# A nanobody against a Peribacillus DUF4183 protein

The surface this nanobody covers on its target, a DUF4183 domain-containing protein from Peribacillus, is built from strands and neighboring loops, and mixes aromatic, aliphatic and acidic side chains. Every structure and binding effect described here is computed, and none is measured.

Target sequence, possibly one domain of the protein: MPKRVVAYEFYAVANGCQRVFVEEDGITDIEKQVIPDPAKVSYMNLFINGVLQPHDNYTVEAGKLTLNTVDAPITGTPIILQTIII

Starting nanobody: QVQLQESGGGLVQPGGSLRLSCAASGSISGAIYLGWYRQAPGKQRELVAAIIGRTKLMYADSVKGRFTISRDNAKNTVYLQMNSLKPEDTAVYYCTALFRGDVGLYWGQGTQVTVSS

Backbone model:
């Protein structure tokens, strides 16, 4: 039988200098915004402006996303942390 | 897939006004992000204005007080009211949207705005 996949996303919008995002930085007026413990999920993908990021470019802890990119994303850039549970 | 189509661009004198429209082929009521970007020749695309979530508004400093972004969910349309236009506002203006479950932005094809004497 094919495995059931659950996916959900944390959405934020860059301000041009911010590199550390907590759950309250997400777009909370549309749905609950969760940054899970990586140990409790199958894997995660980070998209900055629709571009999938290598894992060296970010760190995730429960409730916290940290960007390690050379430059902070420019103002208005969507930041999407996708969580996948298989 | 949602398609976005901009309209309302054109040639206008400095100090004039234009209203840009962005018609979506589907519902925008649940959109995460609705925005306008612009790109002048030889420059990088830059944010002009955005509606983030339901109510939060973001504007580039260069347009604050002159431009207003709004939405009409019943018509699935996003607007940019552009007042007190300057030659520096000359650019192609792009509508953009992000929806739940998506990881990338949808983009319109752009509409030219030219502010010139």
């Amino acid at each position: 039988m094919p495995k059931r996949v659950v996916a959900y996303e944390f959405y934020a919008v860059a301000n041009g200098c911010q590199r550390v995002f907590v759950e309250e930085d997400g777009i909370t007026d549309i749905e609950k915004q969760v940054i899970p413990d990586p140990a409790k999920v199958s894997y995660m993908n980070l998209f900055i402006n629709g571009v999938l990021q290598p894992h060296d470019n970010y760190t995730v802890e429960a409730g916290k996303l940290t960007l390690n990119t050379v430059d902070a994303p420019i103002t208005g850039t969507p930041i999407i942390l996708q969580t996948i549970i298989i | 897939q949602v398609q976005l189509q901009e309209s309302g661009g054109g040639l206008v004198q400095p100090g004039g006004s234009l209203r840009l429209s962005c018609a979506a082929s589907g519902s925008i009521s649940g959109a995460i992000y609705l925005g306008w970007y612009r790109q002048a020749p030889g420059k990088q695309r830059e944010l002009v204005a955005a509606i983030i979530g339901r109510t939060k508004l973001m504007y580039a400093d260069s347009v604050k007080g002159r431009f207003t972004i709004s939405r009409d969910n019943a018509k699935n349309t996003v607007y940019l009211q552009m007042n007190s236009l300057k030659p520096e506002d000359t650019a192609v203006y792009y509508c953009t949207a992000l929806f739940r479950g998506d990881v990338g932005l949808y983009w319109g094809q752009g509409t030219q705005v030219t502010v010139s004497s």

Residues are numbered sequentially along each chain, without an antibody numbering scheme. Each mutant makes one change to the reference, the highest-ranking design up to that point, and is compared with it.

## Arg54Lys

What happens when lysine replaces arginine at position 54 in CDR2?

Result: Predicted binding is essentially unchanged, and the reference keeps Arg54. Lysine reproduces arginine's hydrogen bonds to target Asp29 and its contacts with Asp29 and Ile30, as might be expected of another long, positive side chain. Elsewhere, binder Arg100 loses a hydrogen bond to the target's Ile30 backbone, at no evident cost.

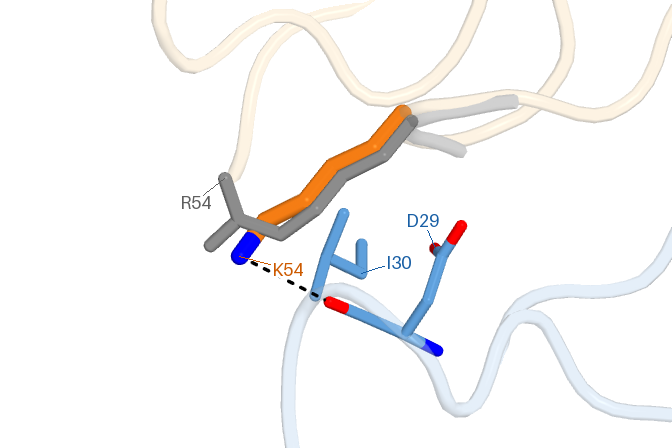
Arg54Lys beside target Asp29 and Ile30, with the old side chain in gray, the new one in orange and target residues in blue. Dashes in these pictures mark polar contacts in a single prediction; a bond that most other predictions lack is treated as absent in the text.

## Gly104Ala

How does the design respond to a methyl group at position 104 in CDR3?

Result: The mutant ranks level with the reference, so Gly104 stays. Glycine and alanine both merely graze target Gly50.

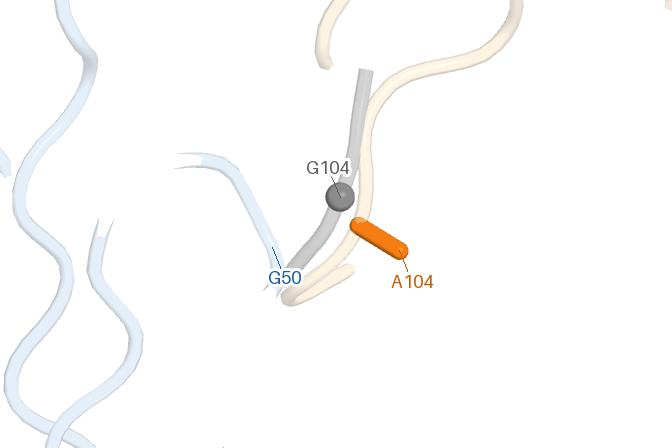
Gly104Ala near target Gly50.

## Val103His

What does histidine do in place of valine in CDR3?

Result: Val103His is predicted to improve binding, and this mutant becomes the reference. Valine rests against target Phe47. Histidine keeps that contact, reaches Ile80 and hydrogen-bonds to Glu9, while its backbone bonds to that of Gly50. Binder Leu98 also shifts from target Tyr11 to Pro78. A ring with polar nitrogens seems well suited to a spot where hydrophobic residues adjoin an acid.

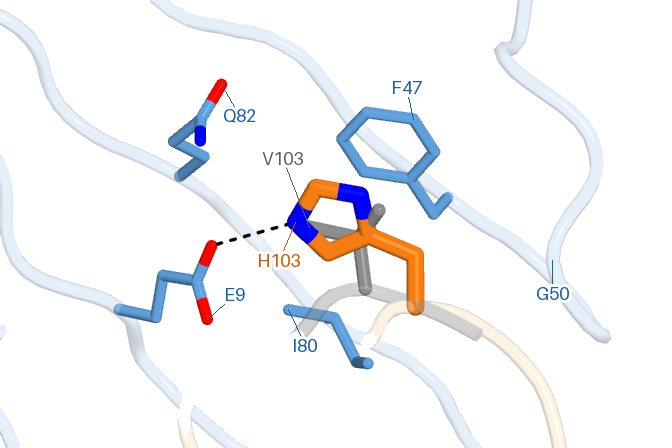
Val103His among target Glu9, Phe47, Gly50, Ile80 and Gln82.

## Tyr33Lys

What follows when CDR1 trades an aromatic ring for lysine?

Result: Predicted affinity is higher, and Lys33 joins His103 in the reference. Like tyrosine, lysine lies against target Val13 and hydrogen-bonds to the Gly76 backbone, but it also nestles against Gly76. Nearby, binder Ile32 loses contact with target Ile30, and binder Ile52 with target Ile27. A flexible amine may meet the backbone more comfortably than a rigid phenol, though the contacts only partly explain the gain.

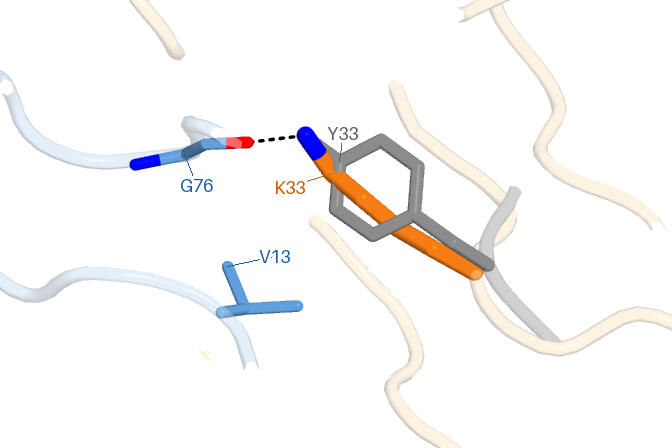
Tyr33Lys with target Val13 and Gly76.

## Thr55Asn

How does asparagine compare with threonine at position 55 in CDR2?

Result: The change is predicted to impair binding and is dropped. Threonine hydrogen-bonds to target Asp29 through both backbone and side chain, whereas asparagine only brushes it. Binder Ile52 regains target Ile27, but that does not compensate. Threonine's short hydroxyl side chain probably fits a geometry that the longer amide cannot match.

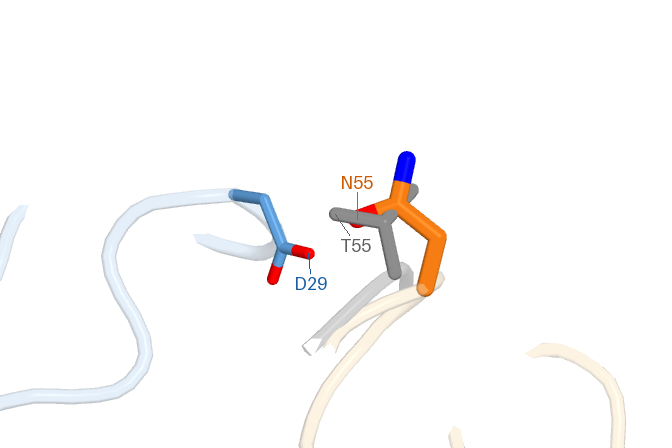
Thr55Asn beside target Asp29.

## His103Val

What happens if valine returns to position 103 with Lys33 present?

Result: Predicted binding is weaker, so His103 remains. Valine touches target Phe47 and Gly50 and keeps the backbone bond to Gly50, but loses the Glu9 hydrogen bond and the Ile80 contact. Since the backbone bond survives, histidine's advantage likely comes from its side chain.

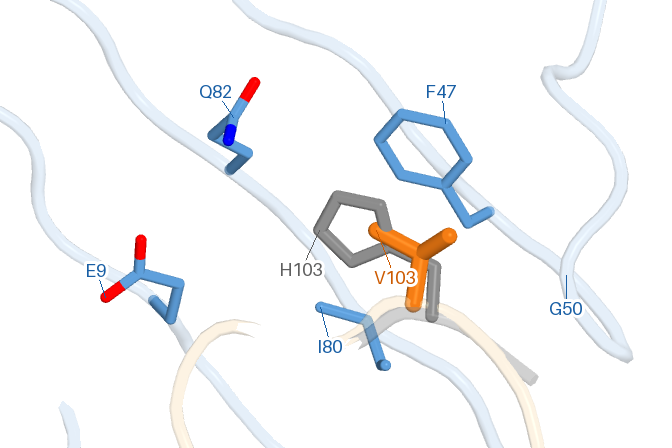
His103Val among target Glu9, Phe47, Gly50, Ile80 and Gln82.

## Leu105Gln

What is the effect of a polar amide in place of leucine in CDR3?

Result: This mutant ranks better, and Gln105 is carried forward. Both side chains lean on target Pro78, and glutamine adds no hydrogen bond to the target. Binder Lys33 also loses its close fit against target Gly76, while keeping its hydrogen bond. These contacts do not explain the gain.

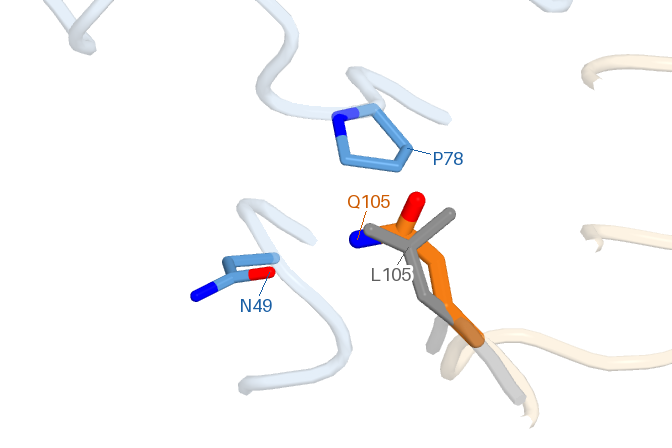
Leu105Gln near target Asn49 and Pro78.

## Arg54Tyr

How does tyrosine fare at position 54 in CDR2?

Result: Predicted affinity is much lower, and Arg54 is retained. Tyrosine keeps the hydrogen bond from its own backbone to target Asp29 and lies against Asp29 and Ile30. However, arginine's side-chain bond to the Asp29 backbone disappears, as does its positive charge. Contact with a ring appears to be a poor substitute on this acidic loop.

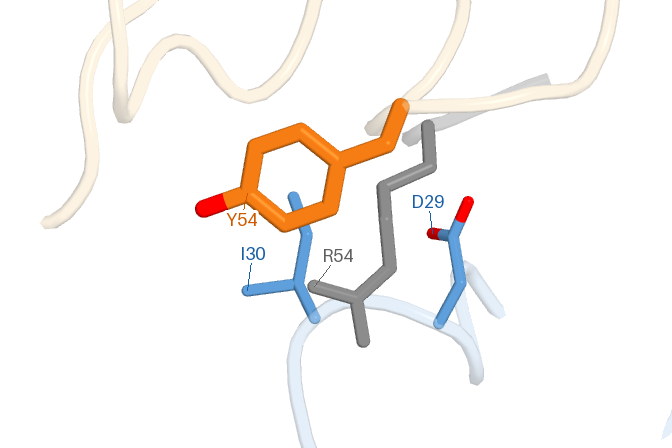
Arg54Tyr beside target Asp29 and Ile30.

## Arg54Ser

What does a small hydroxyl side chain do at the same position?

Result: Arg54Ser is predicted to impair binding and is set aside. Serine hydrogen-bonds to target Asp29 through both backbone and side chain, but no longer lies along it or bonds to its backbone. Neighboring binder Thr55 also loses its hydrogen bonds to Asp29, so serine's new bond seems to come at its neighbor's expense.

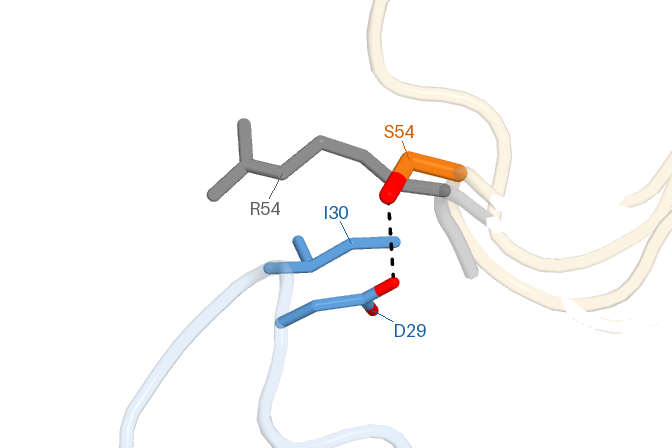
Arg54Ser with target Asp29 and Ile30.

## Arg54Phe

How does the nonpolar ring of phenylalanine behave at position 54?

Result: The mutant ranks far worse, leaving the reference as it is. Like tyrosine, phenylalanine keeps its backbone bond to target Asp29 and touches Asp29 and Ile30, but makes no side-chain hydrogen bond. Of the replacements at this position, only lysine matches arginine, suggesting that length, charge and a bond to the Asp29 backbone are what count.

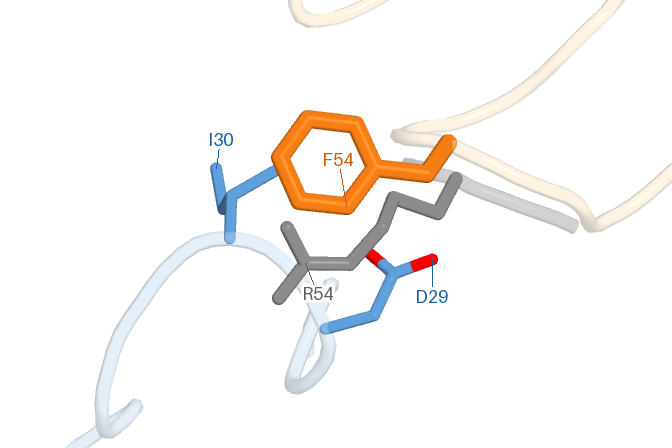
Arg54Phe beside target Asp29 and Ile30.

## Gly30Ile

What comes of giving binder position 30 in CDR1 a branched side chain?

Result: Predicted affinity holds steady, and Gly30 stays. With either glycine or isoleucine, this binder position makes only glancing contact with the target's own Ile30, so the extra bulk finds little to engage.

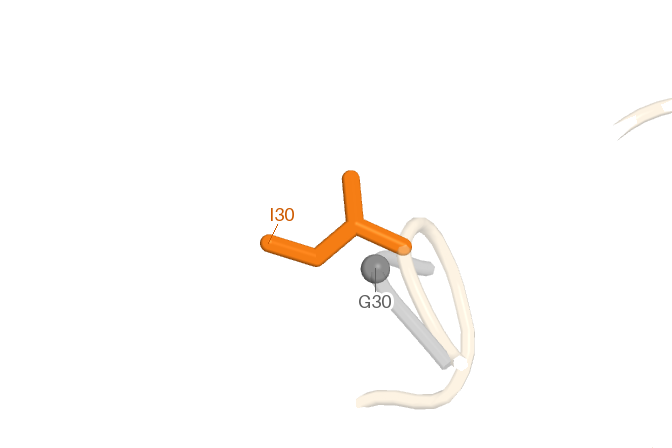
Gly30Ile, with no target residue close enough to be drawn.

## Ile32Thr

What happens when a smaller, polar side chain replaces isoleucine in CDR1?

Result: Predicted binding is weaker, and the change is not kept. Isoleucine sits against target Tyr11 and Ile27, whereas threonine only skims Tyr11, Ile30 and Glu31, and the nanobody adopts a different pose. Ile32 may be a hydrophobic anchor, although the altered pose makes it hard to assign the loss to one contact.

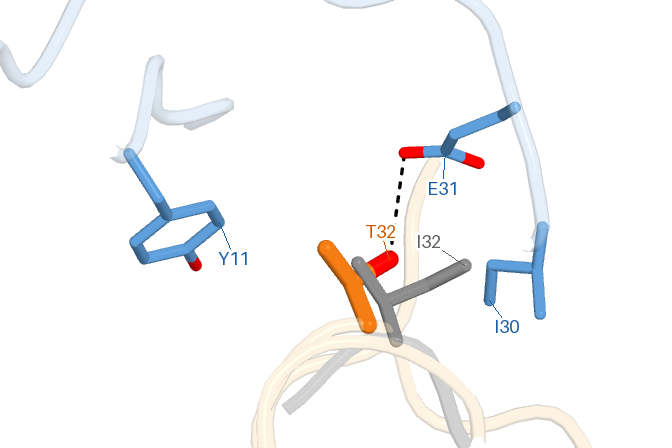
Ile32Thr near target Tyr11, Ile30 and Glu31, with the old binder laid onto the new pose.

## Arg100Tyr

How does tyrosine compare with arginine at position 100 in CDR3?

Result: This mutant ranks worse, so Arg100 remains. Arginine lies along target Glu31 and forms a salt bridge with it. Tyrosine touches Glu31 and Tyr11 and hydrogen-bonds to the Glu9 backbone, but cannot pair charges. Binder Tyr37 also loses its hydrogen bond to target Gly76, and binder Thr55 its bonds to Asp29, so the cost probably extends beyond the salt bridge.

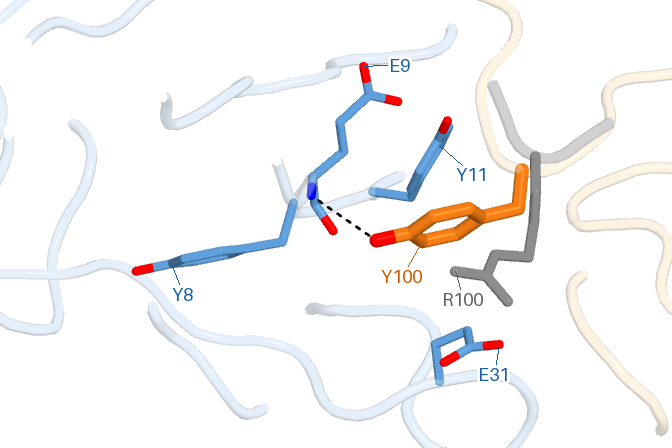
Arg100Tyr among target Tyr8, Glu9, Tyr11 and Glu31.

## Asp102Asn

What does removing the negative charge at position 102 in CDR3 do?

Result: Predicted binding shows no real change, and Asp102 is left in place. Aspartate just grazes target Ile80, and asparagine is similarly marginal against Ile80 and Tyr11. Neither seems engaged enough for its charge to matter.

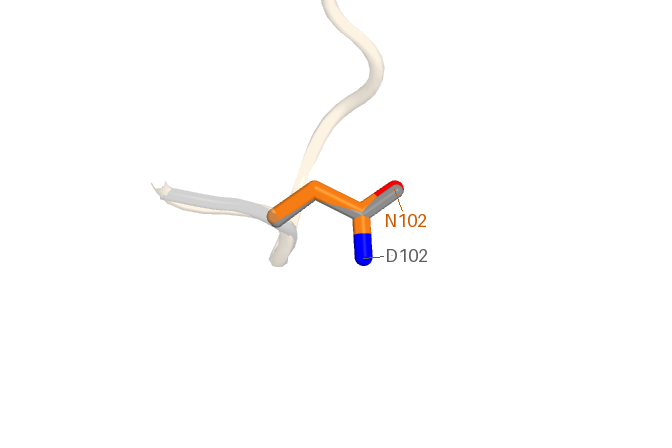
Asp102Asn, with no target residue close enough to be drawn.

## Arg100Lys

What is the effect of lysine at position 100?

Result: The mutant ranks on a par with the reference, which keeps Arg100. Lysine preserves both the close contact and the salt bridge with target Glu31, suggesting that either long, positive side chain can serve.

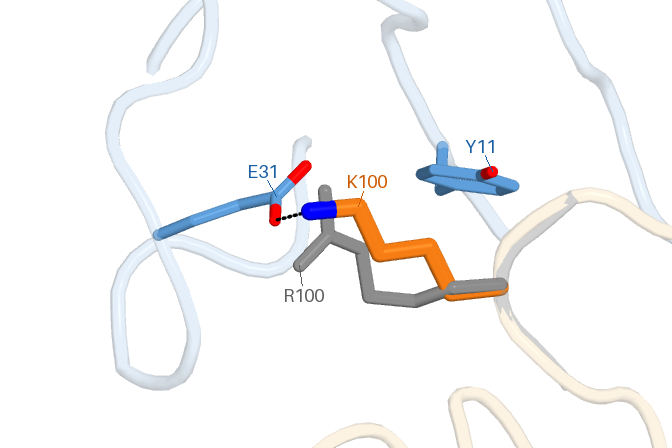
Arg100Lys with target Tyr11 and Glu31.

## Arg100His

And how does histidine fare at position 100?

Result: Arg100His ranks far worse and is not adopted. The mutant cannot be placed reliably on the target, so its contacts are unknown. Histidine is shorter than arginine and mostly uncharged at neutral pH, so it plausibly cannot sustain the salt bridge to target Glu31. That reading also fits the tyrosine and lysine results.

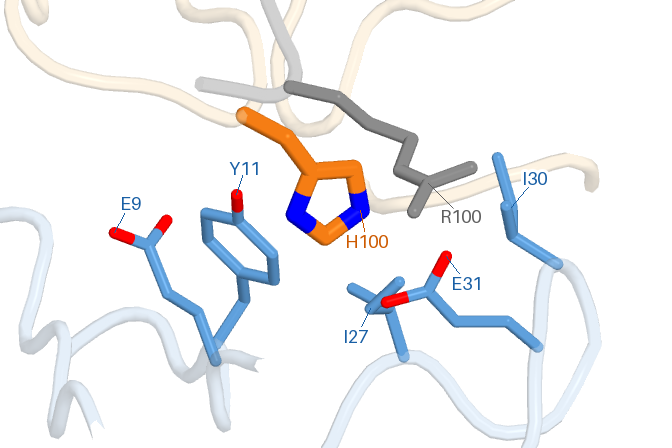
Arg100His laid onto the earlier design's pose, near target Glu9, Tyr11, Ile27, Ile30 and Glu31.

## The final design

The best design overall combines Tyr33Lys, Val103His and Leu105Gln. It ranks far better than the starting nanobody, and its interface is modelled with confidence.

Final sequence: QVQLQESGGGLVQPGGSLRLSCAASGSISGAIKLGWYRQAPGKQRELVAAIIGRTKLMYADSVKGRFTISRDNAKNTVYLQMNSLKPEDTAVYYCTALFRGDHGQYWGQGTQVTVSS

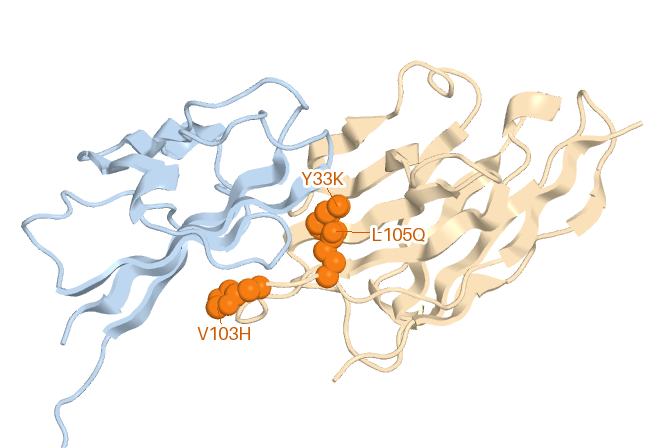
The whole final complex, with the target in pale blue, the binder in pale orange and the side chains that differ from the start as orange spheres.

## What this target wants from a binder

Along the target's acidic loop, the predictions favor arginine or lysine at binder position 54, facing Asp29, and at position 100, facing Glu31. Threonine at 55 adds hydrogen bonds to Asp29.

On the strands, they favor hydrophobic Ile32 against target Tyr11 and nearby Ile27, and His103 spanning target Glu9, Phe47 and Ile80. Lysine is preferred to tyrosine at 33, where it bonds to the target's Gly76 backbone. Glutamine is preferred to leucine at 105, beside target Pro78, for reasons that remain unclear. Binder Tyr37, Leu47, Ile52, Leu98 and Gly101 complete the modelled interface but are untested, while positions 30, 102 and 104 tolerate the changes tried.

The predictions argue against aromatic rings at 54 or 100, serine at 54, asparagine at 55, threonine at 32 and valine at 103.